The target is an endo-1,4-beta-xylanase from Actinomycetes, an enzyme that cleaves the plant polysaccharide xylan; the sequence may cover just one domain. The site comprises a helix, a strand and the adjoining loops near its C-terminal end.

Target sequence: GKIYAWDVVNEAYADGNSGGRRSSNLQSTGNDWIEVAFRTARAADPAAKLCYNDYNIDNWTWAKTQGVYNMVKDFKARGVPIDCVGLQSHFNSGSAYNANYRTTISSFAALGVDVQITELDVQGASATTYANIVNDCLAVPRCAGITVWGVRDQDSWRSGDTPLLFSG

Starting minibinder, 65 residues: DDDRRRRRRNRKTLQMIAHENTDFPELIVEELEDRGKEVDVEKEDDEDTGLVRYTLDITEKDDDQ

Backbone model:
């Protein structure tokens, strides 16, 4: 088979101050379903890079970030197969970029996973903010790369246009 | 051997898709270069959609200040 990355679990943690899992039918069965998903994915495709992906896990001081971090730390300590954490990195007024972003990247990387910035979008941002984010990734060897979810029209700095992922 | 050369550069790749009528990707490149980065830019146009795929290979300059 081909080597590819697989988002095994996406968005399983809740926003807010709990640091806990999002409510779902899967979560109602208990806490082990994420681990089972990763073990099942490794068995199904041993060559795939297995990733956990989420938004609002960019700020190191947030409970959601810490919840995911602690889960990944536990997985690595117990040999649960996980290769990567995806930071969607949807920055806006309610989830703003700040300097502790590099701490988040380096802390996940220190657990022995790659960190991928998967869906970068900075509401109303300047080129300066995107460059700051690139610098944060450059500073961490295991930051694997950056995918921008869509470069907003330059007019977002000048007002007047809605954000464009694809013009149409 | 080529692996050693790539390893020494410590290159990161950024990919973005932007509308052909914006220069925001170029503004990002300019800002990175102002910060002392080497940025190699590859552009792939899609004339059917009017979108441009940018691949930036970003490294620290050897003579960075």
């Amino acid at each position: 088979g081909k080597i590819y990355a697989w988002d095994v679990v996406n968005e399983a943690y809740a926003d807010g101050n709990s640091g806990g899992r999002r409510s779902s039918n899967l979560q109602s069965t208990g806490n082990d379903w994420i681990e089972v998903a990763f073990r099942t994915a490794r068995a199904a495709d041993p060559a795939a890079k297995l990733c956990y992906n989420d938004y609002n896990i960019d700020n190191w001081t947030w409970a959601k970030t810490q919840g995911v971090y602690n889960m990944v730390k536990d997985f690595k300590a117990r040999g649960v197969p996980i290769d990567c954490v995806g930071l969607q990195s949807h920055f806006n007024s309610g989830s703003a970029y700040n300097a502790n972003y590099r701490t988040t990247i380096s802390s996940f990387a220190a657990l022995g996973v790659d960190v991928q910035i998967t869906e970068l979008d900075v509401q109303g941002a300047s080129a300066t903010t995107y460059a700051n984010i690139v610098n944060d990734c450059l500073a961490v060897p295991r930051c694997a790369g950056i995918t921008v979810w869509g470069v907003r029209d330059q007019d977002s700095w000048r007002s007047g246009d809605t954000p464009l992922l694809f013009s149409g | 051997d080529d692996d050693r050369r790539r390893r020494r550069r410590n290159r990161k790749t950024l990919q973005m898709i932007a509308h052909e009528n914006t220069d925001f990707p170029e503004l990002i490149v300019e800002e990175l270069e102002d910060r002392g980065k080497e940025v190699d830019v590859e552009k792939e146009d899609d004339e059917d959609t009017g979108l441009v795929r940018y691949t930036l290979d970003i490294t620290e300059k050897d003579d960075d200040q």

All structures and binding outcomes here are computer predictions, with nothing measured. The binder's strand 1 pairs with the target strand at I146 and V148, while its helix 2 lies against the target helix around A127 to L138. Substitutions always refer to the binder, and each candidate is built on and compared with the template, the best design so far.

The predicted effect of E20->M/F24->M on binding is favorable. Position 20, in strand 1, has no lasting contact as either residue. The loop residue F24 rests on the target's S126, A127 and Y130; methionine keeps S126 and A127 but trades Y130 for V151. The binder's I17 also gains backbone hydrogen bonds to V148 and G150, so longer strand pairing may explain the gain. This becomes the template.

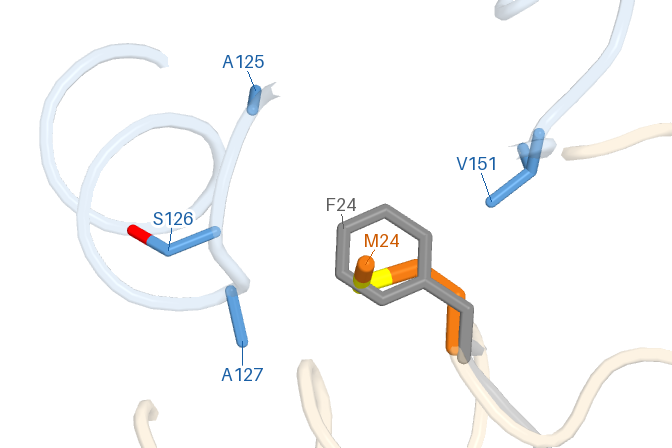
F24->M near target S126, A127 and V151, with the old side chain gray, the new one orange and target residues blue. These views use one predicted model apiece and draw its polar contacts as dashes; the discussion ignores those that don't recur across predictions.

By the model's reckoning, L14->A/R35->I binds far more weakly than the template. L14, in strand 1, sits against the target's I146, and R35, in helix 2, lies on A131 and hydrogen-bonds to N132 and the T128 backbone. Alanine offers less nonpolar surface and isoleucine cannot make those bonds. The variant has no reliable placement, and either loss could be responsible.

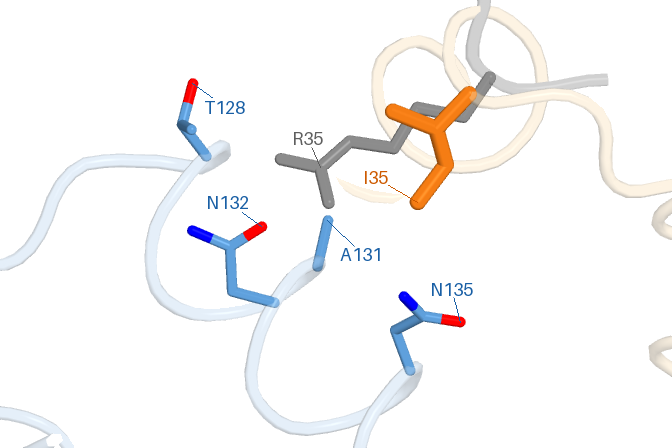
R35->I beside target T128, A131, N132 and N135.

Binding-wise, L14->Y/L27->F/E31->L is predicted to be severely impaired. In helix 2, L27 only grazes the target's A127, while E31 lies across A127, T128 and A131. No dependable pose emerges. Tyrosine may be too bulky beside I146, or the helix may tolerate the loss of its glutamate poorly.

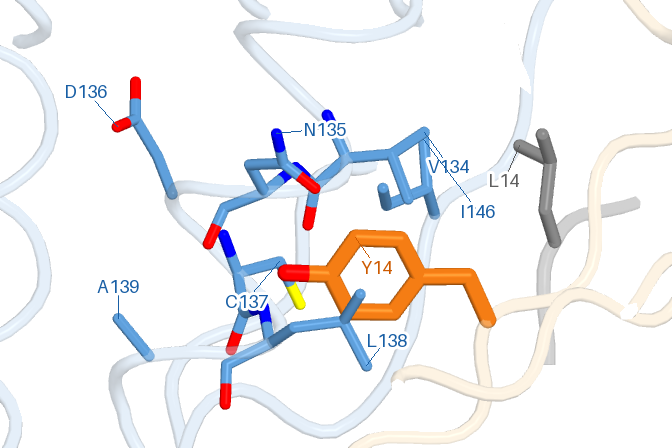
L14->Y with target V134, C137, L138 and I146.

For K12->D/I58->E, the computed effect on binding is strongly unfavorable. K12, in a loop, leans on the target's C137 and L138 and donates hydrogen bonds to the backbone of V140, P141 and C143. Aspartate is short and cannot donate to carbonyls. Glutamate in strand 3 puts a charge where I58 brushes the nonpolar V134 and L138. Either could explain why the model finds no convincing complex.

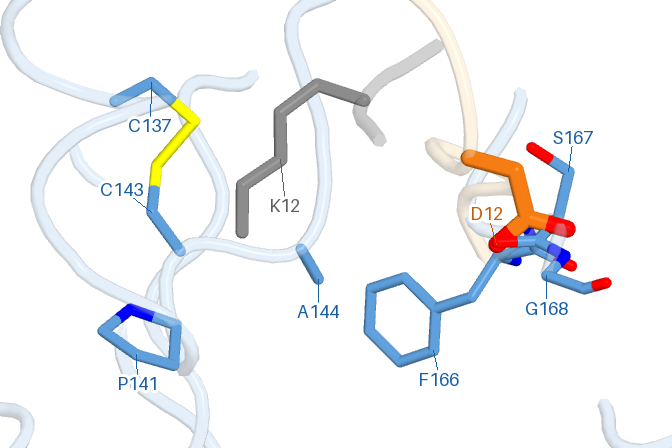
K12->D with target C137, P141, C143 and A144.

The model rates I28->V/E31->K a much weaker binder than the template. I28, in helix 2, nestles against the target's A127 and Y130, and valine shortens its reach. Lysine reverses the charge beside A127, T128 and A131, although E31 has no salt bridge to the target to lose. The docking becomes uncertain, leaving the cause open.

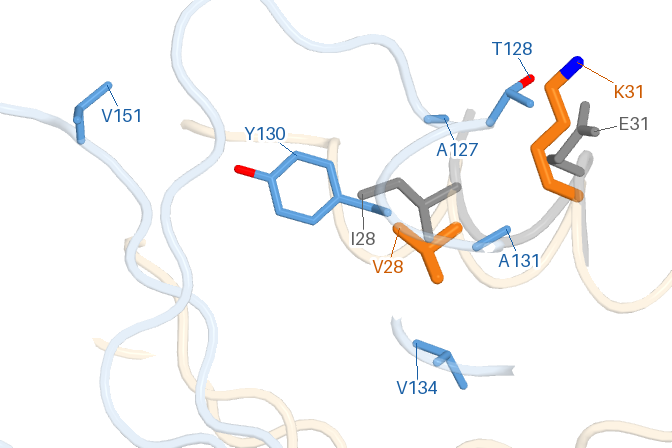
I28->V/E31->K facing target A127, T128, Y130 and A131.

With N10->D/R11->Y, modelled binding is impaired. In this loop, aspartate gives up the faint contact of N10 with the target's L138, and position 11 stays off the interface. The binder's I58 settles onto L138, but K12 leaves C137 and T13 loses its backbone bond to I146. The harm appears indirect, and the template stands.

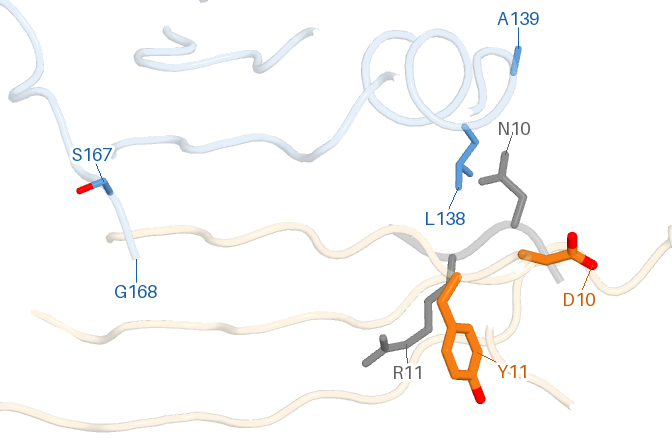
N10->D/R11->Y near target L138 and A139.

The predicted effect of H19->I on binding is favorable. H19, in strand 1, makes no stable contact, whereas isoleucine lightly touches the target's V148, G150 and R152. The pose shifts: the binder's L14 gains C137 and L138, K12 moves its packing from C137 to P141 and loses its bond to the P141 backbone, and T13 unpairs from I146. This lone substitution earns the credit, perhaps because a beta-branched residue suits the strand and helps reseat it. It joins the template.

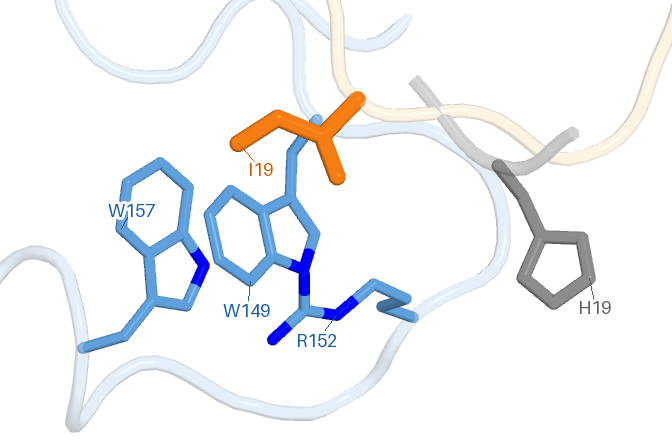
H19->I with target W149, R152 and W157.

By the model's estimate, M16->W/L51->Y binds more weakly than the template. M16, in strand 1, spans the target's V134, I146 and V148, but tryptophan keeps only V148. In strand 3, tyrosine adds just a glancing touch on S156 where L51 has no regular contact. The rigid indole probably fits between target helix and strand less well than methionine.

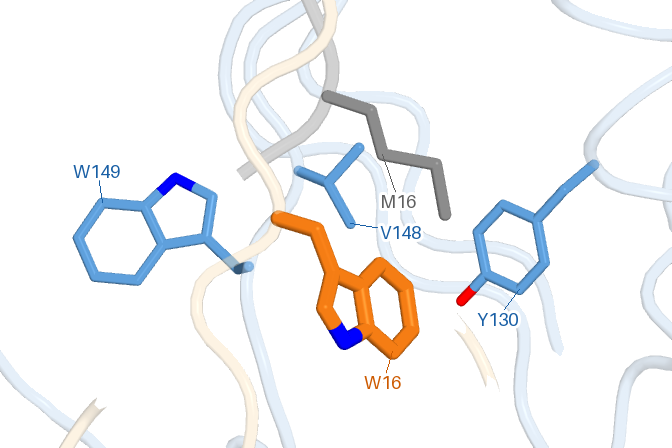
M16->W with target Y130, V148 and W149.

Binding-wise, K12->R/L14->Q/M16->L is predicted to be badly impaired, with no trustworthy pose. Arginine could still donate to the backbone carbonyls that K12 reaches. The likelier trouble is polar glutamine where L14 now covers the target's C137, L138, G145 and I146, or branched leucine where M16 fits among V134, I146 and V148.

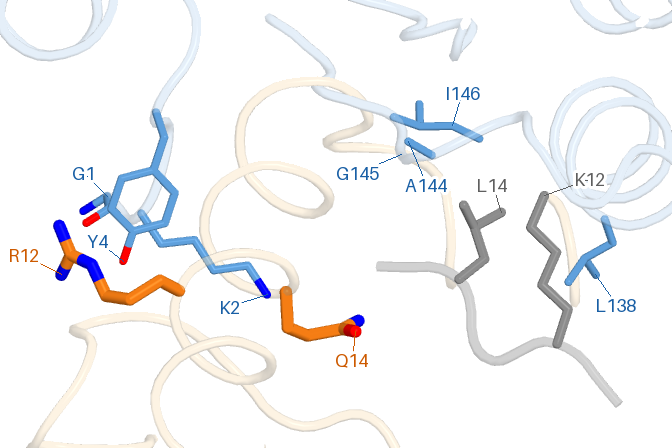
K12->R/L14->Q with target L138, A144, G145 and I146.

For I28->A/L51->A, the expected effect on binding is strongly unfavorable, and the binder's position becomes unclear. Alanine removes most of the side chain that meets the target's A127 and Y130. L51 has no consistent target contact here, which points toward position 28, though trimming either residue might also loosen the binder's fold.

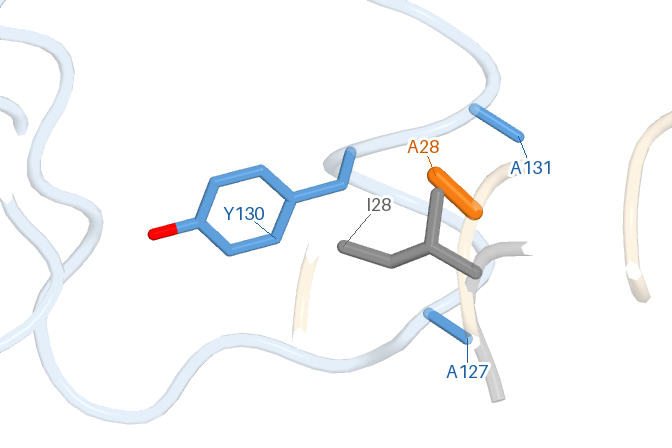
I28->A opposite target A127, Y130 and A131.

The model judges M16->I/R35->H a far weaker binder than the template and cannot place it reliably. Isoleucine branches close to the backbone and may not follow methionine's path to the target's V134, I146 and V148. Histidine probably lacks the reach of R35 toward T128 and N132.

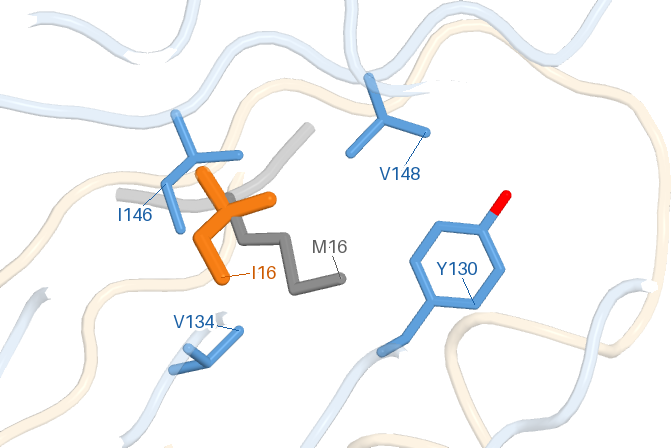
M16->I among target Y130, V134, I146 and V148.

With L14->W/L32->F, computed binding is severely impaired. L14 fits against the target's C137, L138, G145 and I146, and L32, in helix 2, against A131 and V134. Both replacements stay hydrophobic, yet no credible pose results, suggesting that at least one spot lacks room for a ring.

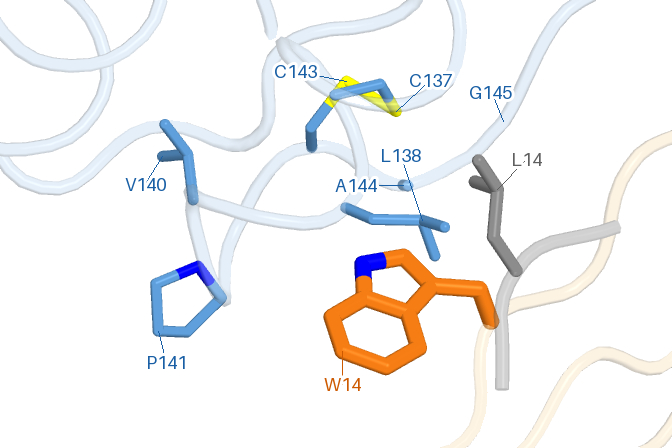
L14->W near target C137, L138, C143 and G145.

The predicted effect of K12->R/Q15->R/L27->E on binding is favorable. R12 keeps lysine's hydrogen bonds to the target backbone at C137, V140 and C143, still rests on L138 and P141, and adds a bond to the L138 backbone. R15 retains the strand pairing with I146, and E27 skims A127 as leucine does. The guanidinium's extra donors are a plausible, though not isolated, source of the gain. All three enter the template.

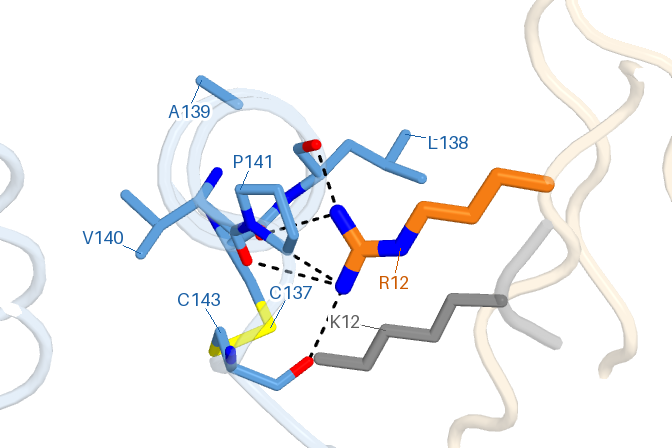
K12->R with target C137, L138, V140, P141 and C143.

By the model's reckoning, R15->G/E31->W binds much more weakly than the template, with no well-defined complex. Position 15 pairs with the target's I146 through its backbone, which flexible glycine may destabilize. Tryptophan could also crowd A127, T128 and A131, where E31 lies.

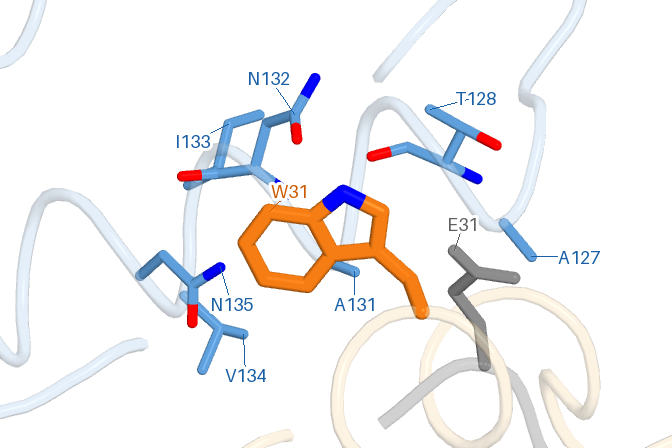
E31->W over target A127, T128, A131 and N132.

Binding-wise, R12->V/I17->Q/A18->M is predicted to be essentially unchanged. Valine keeps only the contact with the target's L138, losing arginine's hydrogen bonds, and the binder's M24 loses a contact with Y130. In strand 1, Q17 preserves the backbone bonds to I146 and V148, and M18 touches V148 as alanine does. The bonds from position 12 thus seem dispensable here, unless another substitution compensates. The template is kept.

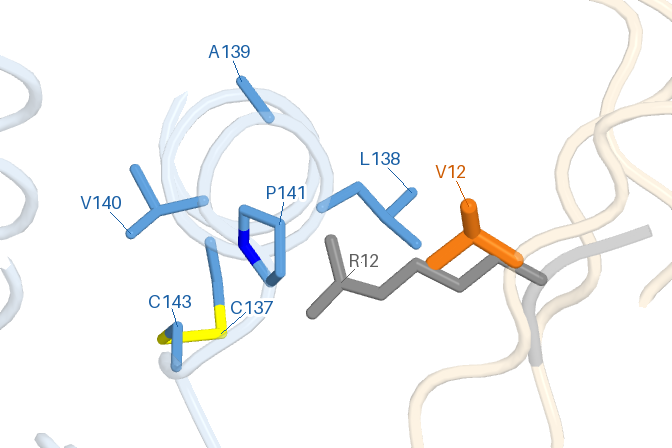
R12->V with target C137, L138, V140 and P141.

For L14->R/L51->Q/E60->Q, the modelled effect on binding is strongly unfavorable. Arginine brings a charge into the largely nonpolar seat of L14. Glutamines replace L51, now against the target's V151, and the loop residue E60, against L138. With no dependable pose to inspect, the buried charge is only the leading suspect.

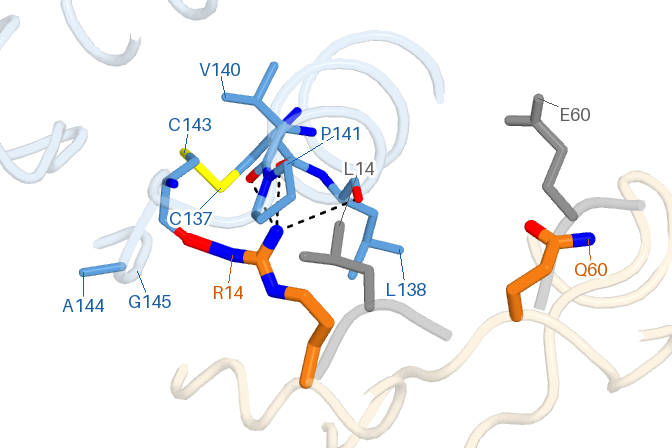
L14->R/E60->Q near target C137, L138 and G145.

The model rates A18->M/K37->L a stronger binder than the template. M18 stays on the target's V148 with a larger nonpolar side chain. In the loop, L37 gives up lysine's hydrogen bond to N135 but remains on L138, which the binder's E60 leaves. R35 adds packing on N132 and a bond to the A131 backbone. Better hydrophobic cover and a more closely seated helix may both contribute, and both substitutions are kept.

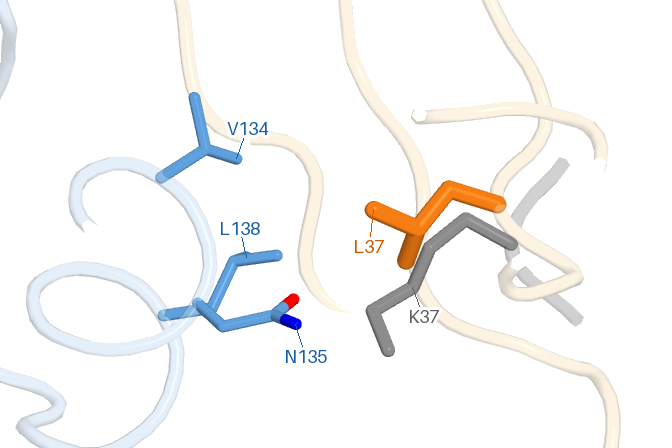
K37->L beside target V134, N135 and L138.

This candidate is the best overall, with a confidently modelled interface and far better predicted binding than the start. It carries K12->R/Q15->R/A18->M/H19->I/E20->M/F24->M/L27->E/K37->L.

Final sequence: DDDRRRRRRNRRTLRMIMIMNTDMPEEIVEELEDRGLEVDVEKEDDEDTGLVRYTLDITEKDDDQ

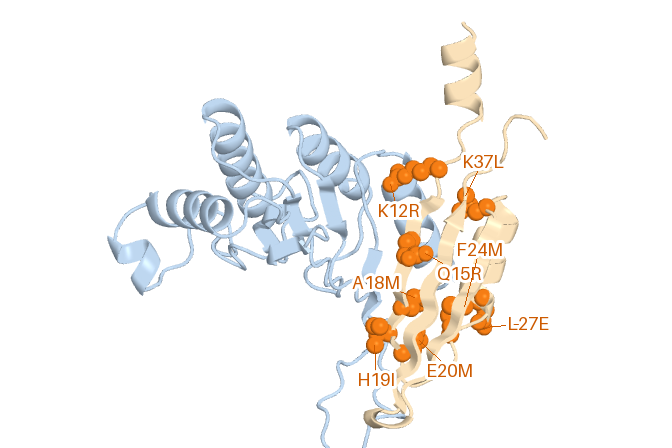
The final complex, with the target pale blue, the binder pale orange and side chains that differ from the start as orange spheres.

The predictions favor a binder that extends the target's sheet while covering its neighboring helix. Binder positions 15, 17 and 19 pair through their backbones with the target's I146, V148 and G150, and isoleucine is preferred to histidine at 19. Alongside, nonpolar side chains of the right size carry the packing: L14 against C137, L138 and I146, flexible M16 among V134, I146 and V148, and M18 on V148. The binder's N21 continues the contact to V151 and R152.

Along the target helix, the favored design has I28 on A127 and Y130, E31 across A127, T128 and A131, L32 on A131 and V134, and L37 on L138. Long hydrogen-bond donors suit the two ends, with R35 reaching T128 and N132 and R12 reaching the backbone from C137 to C143, although valine at 12 is tolerated in one combination.

The predictions disfavor shrinking position 28, putting rings at 14, 16 or 32, making 14 small or polar, replacing E31 or R35, and introducing glycine into the paired strand or acids at 12 and 58. These warnings all come from combined substitutions, so none is established for a single position.